Researcher: The target is an aspartyl protease from Bacillales: MQIEYAHNLLQTSMTICYKGRSLTIGNLVIDTGAAHSLLSSDIVSEIGIKFENGDKLVRSFGIGGEEYSFQKQVEQIQLGSLVINDIRMDFGIFHDDINHINGLIGLDILKGGNMIIDLQQMQMYPASSA

The starting antibody Fv, numbered sequentially along each chain, is: VH: EVQLVESGGGLVKPGGSLKLSCTASGFTVGQYDMSWVRQTPEKRLEWVAFIRRFTGRKYYPDTVKGRFTISRDNAENTLYLQMSSLKSEDTAIYYCARFLDSAAAYWGLGTTLTVSS VL: DIQMTQSPSSLSASLGGRVTITCKASQDIDNYLAWYQHKPGKGPRLLIHYASLSEPGIPSRFSGSGSGRDYSFSISNLEPEDVATYYCLQILPGQSFGAGTKLELK

Co-folded model of the target and the binder:
Amino acid sequence: MQIEYAHNLLQTSMTICYKGRSLTIGNLVIDTGAAHSLLSSDIVSEIGIKFENGDKLVRSFGIGGEEYSFQKQVEQIQLGSLVINDIRMDFGIFHDDINHINGLIGLDILKGGNMIIDLQQMQMYPASSA
Amino acid sequence: EVQLVESGGGLVKPGGSLKLSCTASGFTVGQYDMSWVRQTPEKRLEWVAFIRRFTGRKYYPDTVKGRFTISRDNAENTLYLQMSSLKSEDTAIYYCARFLDSAAAYWGLGTTLTVSS
Amino acid sequence: DIQMTQSPSSLSASLGGRVTITCKASQDIDNYLAWYQHKPGKGPRLLIHYASLSEPGIPSRFSGSGSGRDYSFSISNLEPEDVATYYCLQILPGQSFGAGTKLELK
């Protein structure tokens, strides 16, 4: 799939399917420095993804301290030719909107999907399907 | 080239307010972990604010929580520290810093705040 | 909160000599420790990160070692430009500085 370089960031789109509804989310930063992916809770509310009683809260620790997100199992994500079914995704607050991004794609998806990031061709694809 | 330039320091009375600026070049402030760190007159270094790259989550030590606010602006490419209810123990040289990997790798020259009657 | 105990608070050593500074953490910090040089009128300068990894352009006479709670920083072949205050910094989680070590030459 094509990836975009804008504002000094590698960006792409991903489709998420939740309870019979689909949303294609753009402006996702490809972030090899993140262990886990994080999607903005604001953008996914359009298809009914929101914090609900009984949802798992995920606590992570960073340089500044603790951070919380909520986790949902979604029926499918699609990142170009990569399709992952029944995956748990993390959703959280982006506290300001200065970067104009909707989330971060981290190593849980990039490594888990055996992704190749080709900066010469500005493409990303799973290595195992080649 | 990465550069950080702090400004806005000065003399303030106890209970007063002051806003510090850190103008960045060579990178976009919203895309990196950044911190404000102060050096006290006793030559101790202590962090006073941190902002998470991308999400903008803010963190403070208990000594300044509720009195200091970190913020950032990509259009001005500037990190801010809004300080209020200043105390004499807030007297220090204030640095802004940018993280790379597991360290605060880039620092400014600092700006001095003096809180005195 | 992680406490960093840095020793000694000051050192005096001869040109060409060797000094060692230590930092002890109140708990295991998994090598998330950096060493800084600080001179008056300048910002801190990162020398070593992740306990032992030298920054680009840092002379090889600066070195770091350690693991767990116990970390060391050494300067060999001391030069006049090494007169400074040295700090360790622990990160992840939080941020905690050592109290600093002032290095002077005899």

All structures and binding changes here are computed predictions, unconfirmed by measurement.

What does heavy-chain R53P/F54V/T55N do?

Modeller: Predicted affinity falls sharply, and no reliable pose emerges. In the starting design, our template, these CDR-H2 residues do a lot: R53 forms a salt bridge with target D31, F54 lies against target L9, V29, I101 and L104, and T55 touches target F94 and hydrogen-bonds to H95, backbone to backbone. Proline removes the charge and valine the ring, either of which could matter.

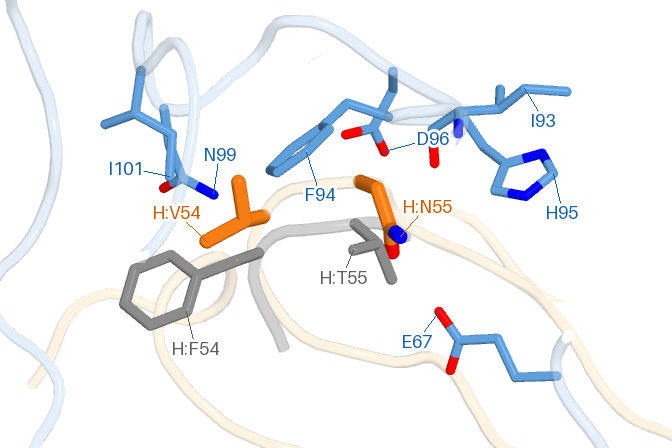
Heavy-chain T55N/F54V overlaid on the template's pose near target F94, H95 and I101, with old side chains gray, new ones orange and target residues blue. Dashes in these pictures mark polar contacts in a single prediction; the text counts only contacts that most of the models share.

Researcher: And heavy-chain R53S/R57D/Y59W?

Modeller: The modelled interaction gets much weaker, with no dependable pose. Serine cannot keep the salt bridge, and aspartate replaces an arginine resting on target H95. Tryptophan may fit poorly where Y59 lines target G64 to E66 and hydrogen-bonds to the E66 backbone.

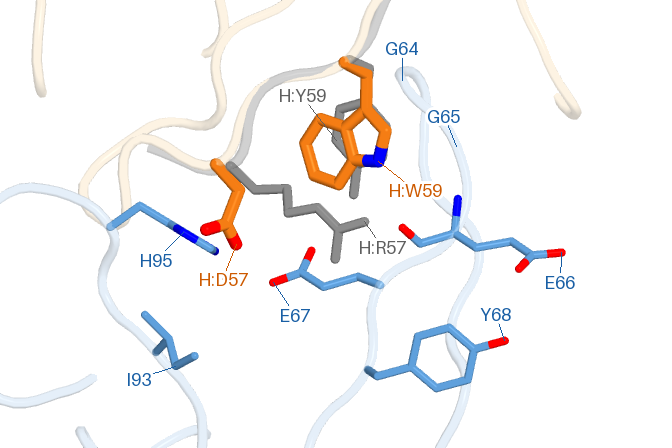
Heavy-chain Y59W/R57D overlaid on the template's pose near target G64, E66 and H95.

Researcher: What about heavy-chain G30Q/Q31Y/R52K?

Modeller: Predicted binding is reduced. In CDR-H1, Q30 touches target L9 and I101 but loses glycine's backbone hydrogen bond to target N99. Y31 still meets target L9 but drops the bond to the H7 backbone, while K52 only grazes target E67. The new packing may not repay the lost bonds.

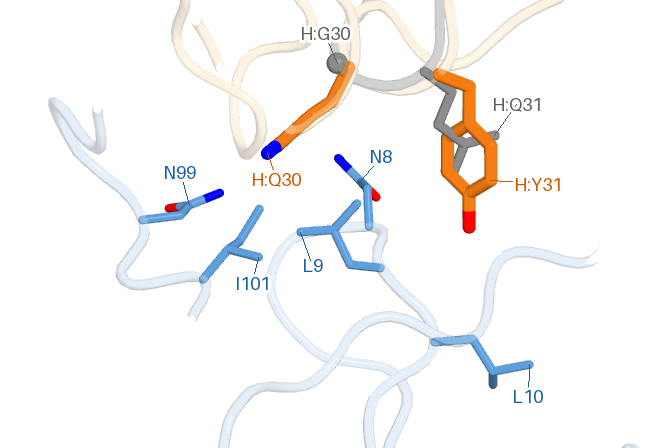
Heavy-chain Q31Y/G30Q near target L9, N99 and I101, with the template overlaid on the new pose.

Researcher: How does heavy-chain D33G/F54V/R57Q/Y59L fare?

Modeller: It is predicted to be very harmful, and its placement is uncertain. D33 only brushes target I63, so losing the aromatic rings at heavy-chain 54 and 59 is a likelier cause.

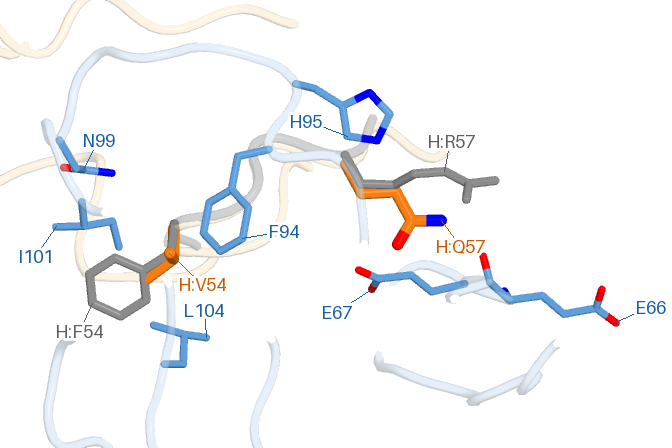
Heavy-chain F54V/R57Q overlaid on the template's pose near target H95, I101 and L104.

Researcher: And heavy-chain D33Y/F54Y/Y59D?

Modeller: Predicted affinity drops steeply, leaving no trustworthy pose. Y54 keeps a ring, but Y33 adds bulk near target I63, and D59 puts a negative charge near target E66. Their effects cannot be separated.

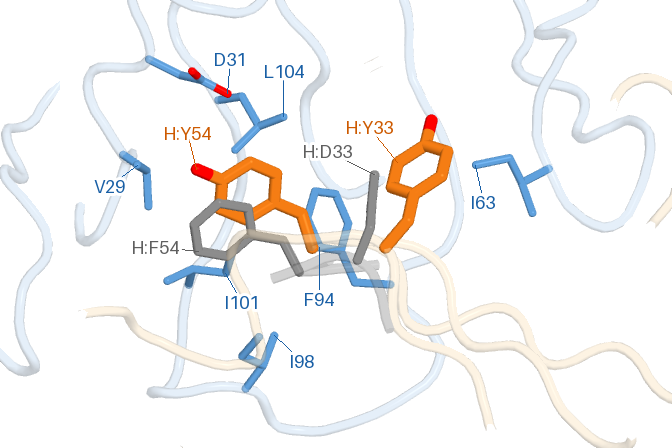
Heavy-chain F54Y/D33Y near target V29, D31 and I63.

Researcher: What happens with heavy-chain F50T/F54Y/T55L?

Modeller: This is expected to reduce affinity greatly, and the pose is unresolved. F50 covers target I63 and G64, which threonine is probably too short to do. Leucine also needs more room than T55 beside target F94.

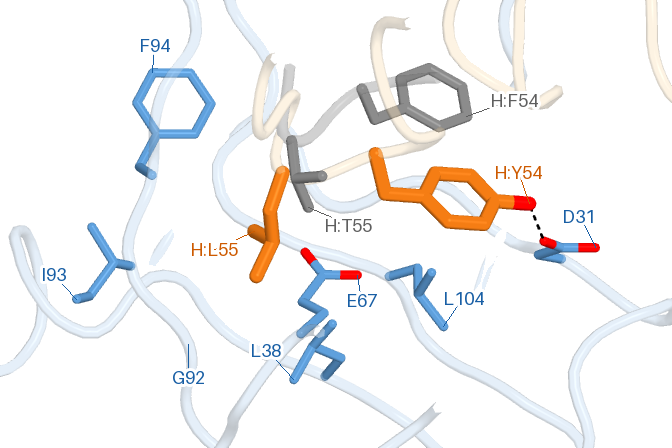
Heavy-chain T55L/F54Y near target D31, F94 and L104.

Researcher: And heavy-chain F54R/G56S/D101P?

Modeller: Predicted binding is severely reduced, without a credible pose. Arginine brings charge to the largely hydrophobic patch under heavy-chain F54. G56 and CDR-H3 D101 hardly reach the target, though replacing them could reshape their loops.

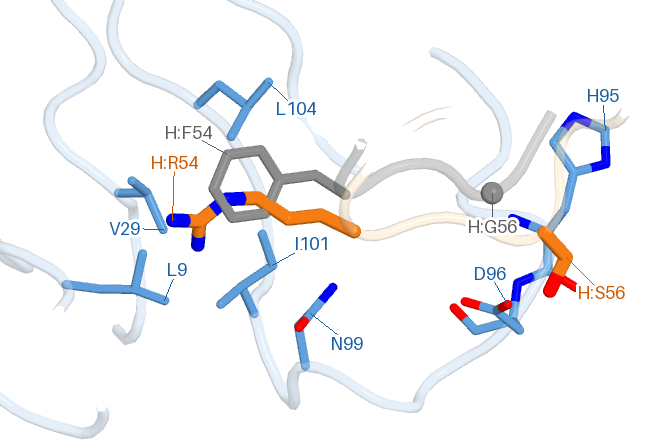
Heavy-chain F54R/G56S overlaid on the template's pose near target V29, H95 and L104.

Researcher: What of heavy-chain F50W/F54N/G56H/Y59F?

Modeller: The modelled interaction becomes far weaker and has no settled geometry. Asparagine offers little hydrophobic surface, and F59 lacks the hydroxyl that presumably bonds to target E66. W50 and H56 may also crowd the interface.

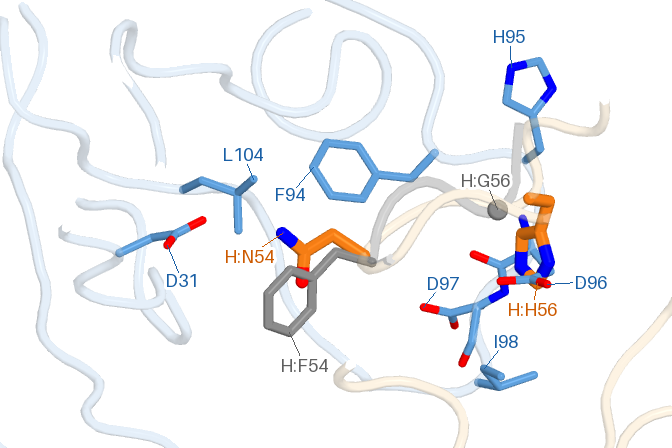
Heavy-chain F54N/G56H overlaid on the template's pose near target F94, H95 and D96.

Researcher: And heavy-chain R52Y/F54D/R57G/Y59R?

Modeller: Predicted affinity plunges, and no convincing pose forms. Aspartate plausibly suits the spot near target L104 and acidic D31 poorly, while glycine removes the side chain that lay against target H95.

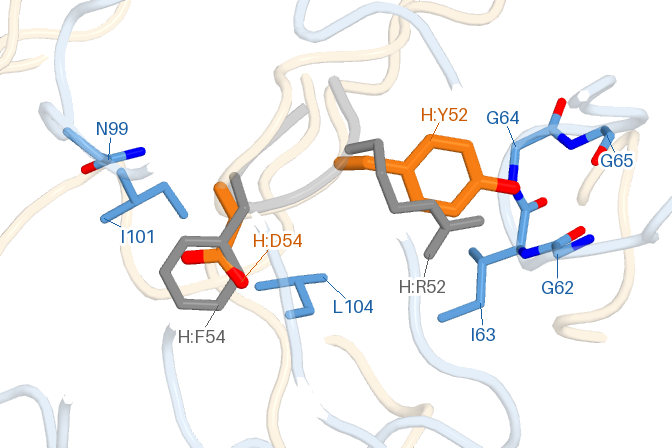
Heavy-chain R52Y/F54D overlaid on the template's pose near target G62, I63 and L104.

Researcher: How about heavy-chain F54H/T55I/R57K with light-chain E55Q?

Modeller: The combination is predicted to be strongly harmful, with an uncertain pose. Light-chain E55 in CDR-L2 has no lasting target contact, and K57 keeps its charge. Suspicion falls more on the smaller, more polar H54 ring or the bulkier I55.

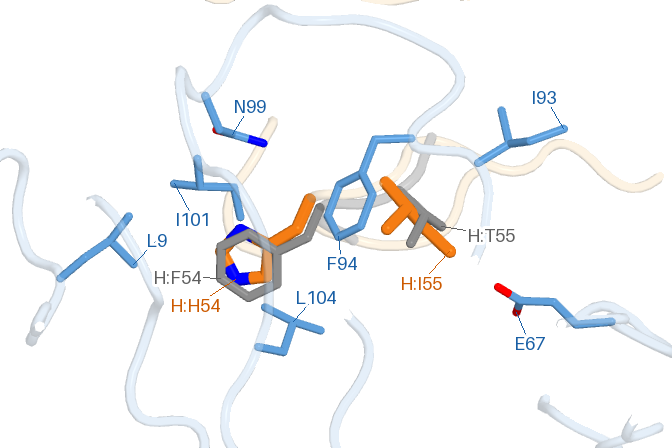
Heavy-chain F54H/T55I overlaid on the template's pose near target L9, F94 and L104.

Researcher: And heavy-chain G56N/R57I with light-chain L92F/P93Y?

Modeller: Predicted binding is greatly reduced, and the binder cannot be placed reliably. In CDR-L3, L92 sits against target G62 and I63, with P93 just brushing them. Aromatics might distort that fit, though the heavy-chain mutations near target H95 could equally be responsible.

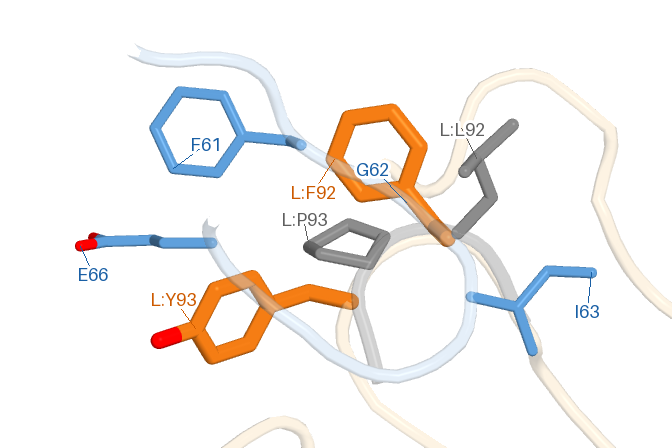
Light-chain P93Y/L92F overlaid on the template's pose near target F61, G62 and I63.

Researcher: What does heavy-chain D33S/F50W/R52T do?

Modeller: It is expected to reduce affinity markedly, again without a dependable pose. These positions all face target I63, but only F50 presses against it, so tryptophan may be too large there.

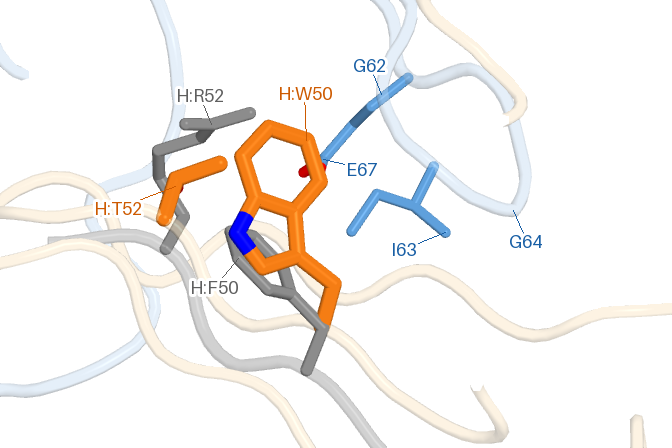
Heavy-chain F50W/R52T near target G62, I63 and G64.

Researcher: And heavy-chain G30I/F54Y/R57K?

Modeller: Predicted affinity rises, and this variant becomes the template. I30 trades a backbone hydrogen bond for packing against target L9 and N99. Y54 leaves target L9 and I101, keeps V29 and L104, and hydrogen-bonds to D31, as a hydroxyl allows. K57 keeps target H95, touches E67 and bonds to the E66 backbone. Heavy-chain T55 also reaches target E67, and framework N74 bonds to the target H7 backbone. F54Y and R57K both appeared in much poorer variants, so their company evidently matters.

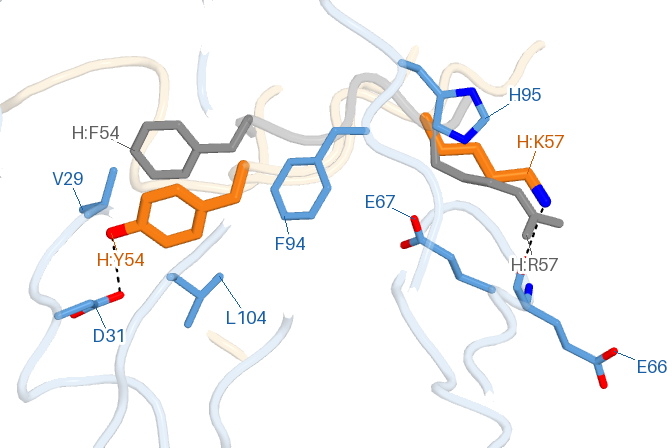
Heavy-chain F54Y/R57K near target V29, D31, E66 and H95.

Researcher: From there, what about heavy-chain Y54L with light-chain I91Y/L92P/G94R?

Modeller: The modelled interaction gets weaker, so the template stays. L54 keeps tyrosine's packing partners but cannot hydrogen-bond to target D31. Light-chain Y91 scarcely reaches target I63, which I91 lay against, and heavy-chain F50 loses target I63 and G64. These losses seem to outweigh the gains, which include light-chain P92 bonding to the target I63 backbone, R94 touching target G64, and heavy-chain R53 pairing with target D31.

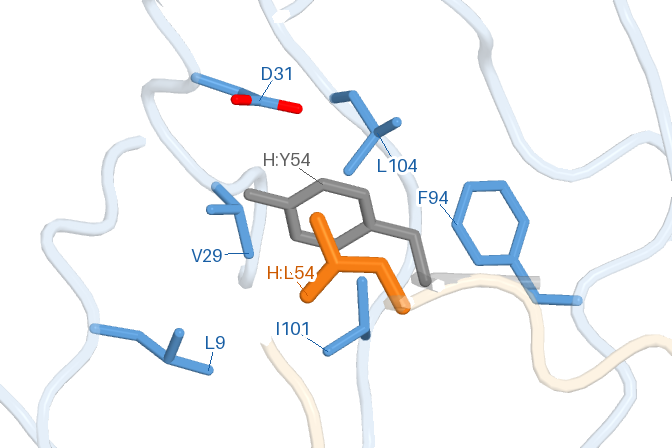
Heavy-chain Y54L near target V29, D31 and L104.

Researcher: And heavy-chain R52K/T55V/L100D with light-chain I91T?

Modeller: Predicted binding is improved, and these mutations are kept. K52 leaves target G62 but lies against E67, preserving the template's salt bridge there. V55, shaped like threonine, gives up target E67 but retains F94 and the H95 backbone bond. Light-chain T91 still touches target I63, and heavy-chain D100 makes no stable contact.

Elsewhere, heavy-chain R53 gains the salt bridge to target D31 as Y54 loses its hydrogen bond there. Light-chain P93 meets target F61, and light-chain G94 bonds to the target G62 backbone. The benefit may come from this resettling, but no single mutation can be credited.

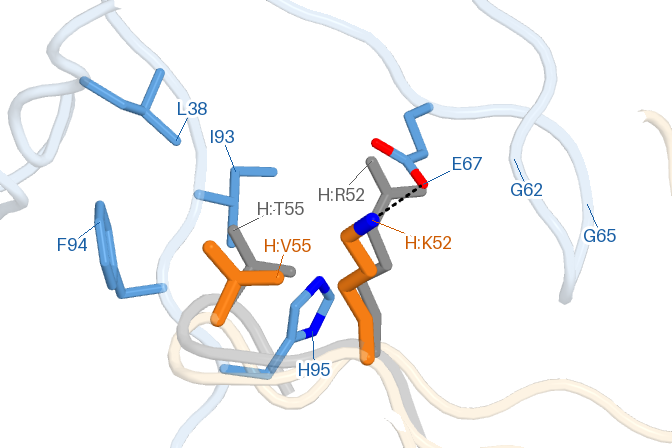
Heavy-chain T55V/R52K near target E67, F94 and H95.

Researcher: Which design is best overall?

Modeller: The one carrying heavy-chain G30I/R52K/F54Y/T55V/R57K/L100D and light-chain I91T. Its predicted binding is far better than the start's, with moderate confidence in the interface: VH: EVQLVESGGGLVKPGGSLKLSCTASGFTVIQYDMSWVRQTPEKRLEWVAFIKRYVGKKYYPDTVKGRFTISRDNAENTLYLQMSSLKSEDTAIYYCARFDDSAAAYWGLGTTLTVSS VL: DIQMTQSPSSLSASLGGRVTITCKASQDIDNYLAWYQHKPGKGPRLLIHYASLSEPGIPSRFSGSGSGRDYSFSISNLEPEDVATYYCLQTLPGQSFGAGTKLELK

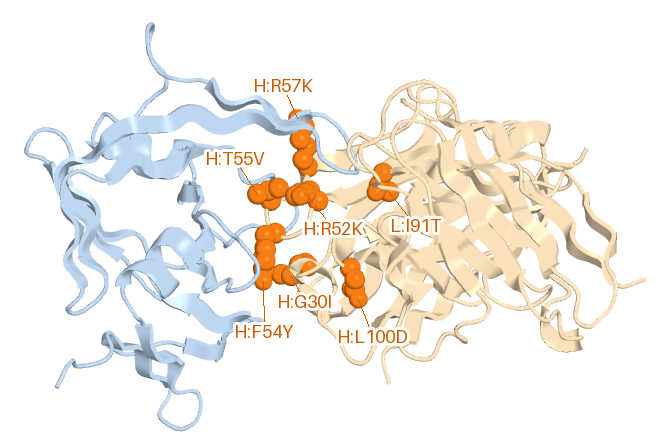
The final complex, with the target pale blue, the binder pale orange and side chains differing from the start as orange spheres.

Researcher: What does this target want from a binder?

Modeller: The predictions favor a CDR-H2 that mixes rings with positive charges. On the heavy chain, that means tyrosine or phenylalanine at 54 against target V29 and L104, R53 for target D31, and a basic residue at 52 for target E67. Compact valine or threonine at 55 fits beside target F94, while K57 and Y59 bond to the target E66 backbone. In CDR-H1, I30 and Q31 cover target L9.

They also favor enclosing target I63 with heavy-chain F50 and F99 and light-chain T91, L92 and Q95, while light-chain G94 bonds to the neighboring target backbone.

They disfavor replacing heavy-chain F50, R53 or Y59, putting small or charged residues at heavy-chain 54, and adding bulk at heavy-chain 55 and 56 or in CDR-L3. Every mutation came with others, so these preferences remain inferences.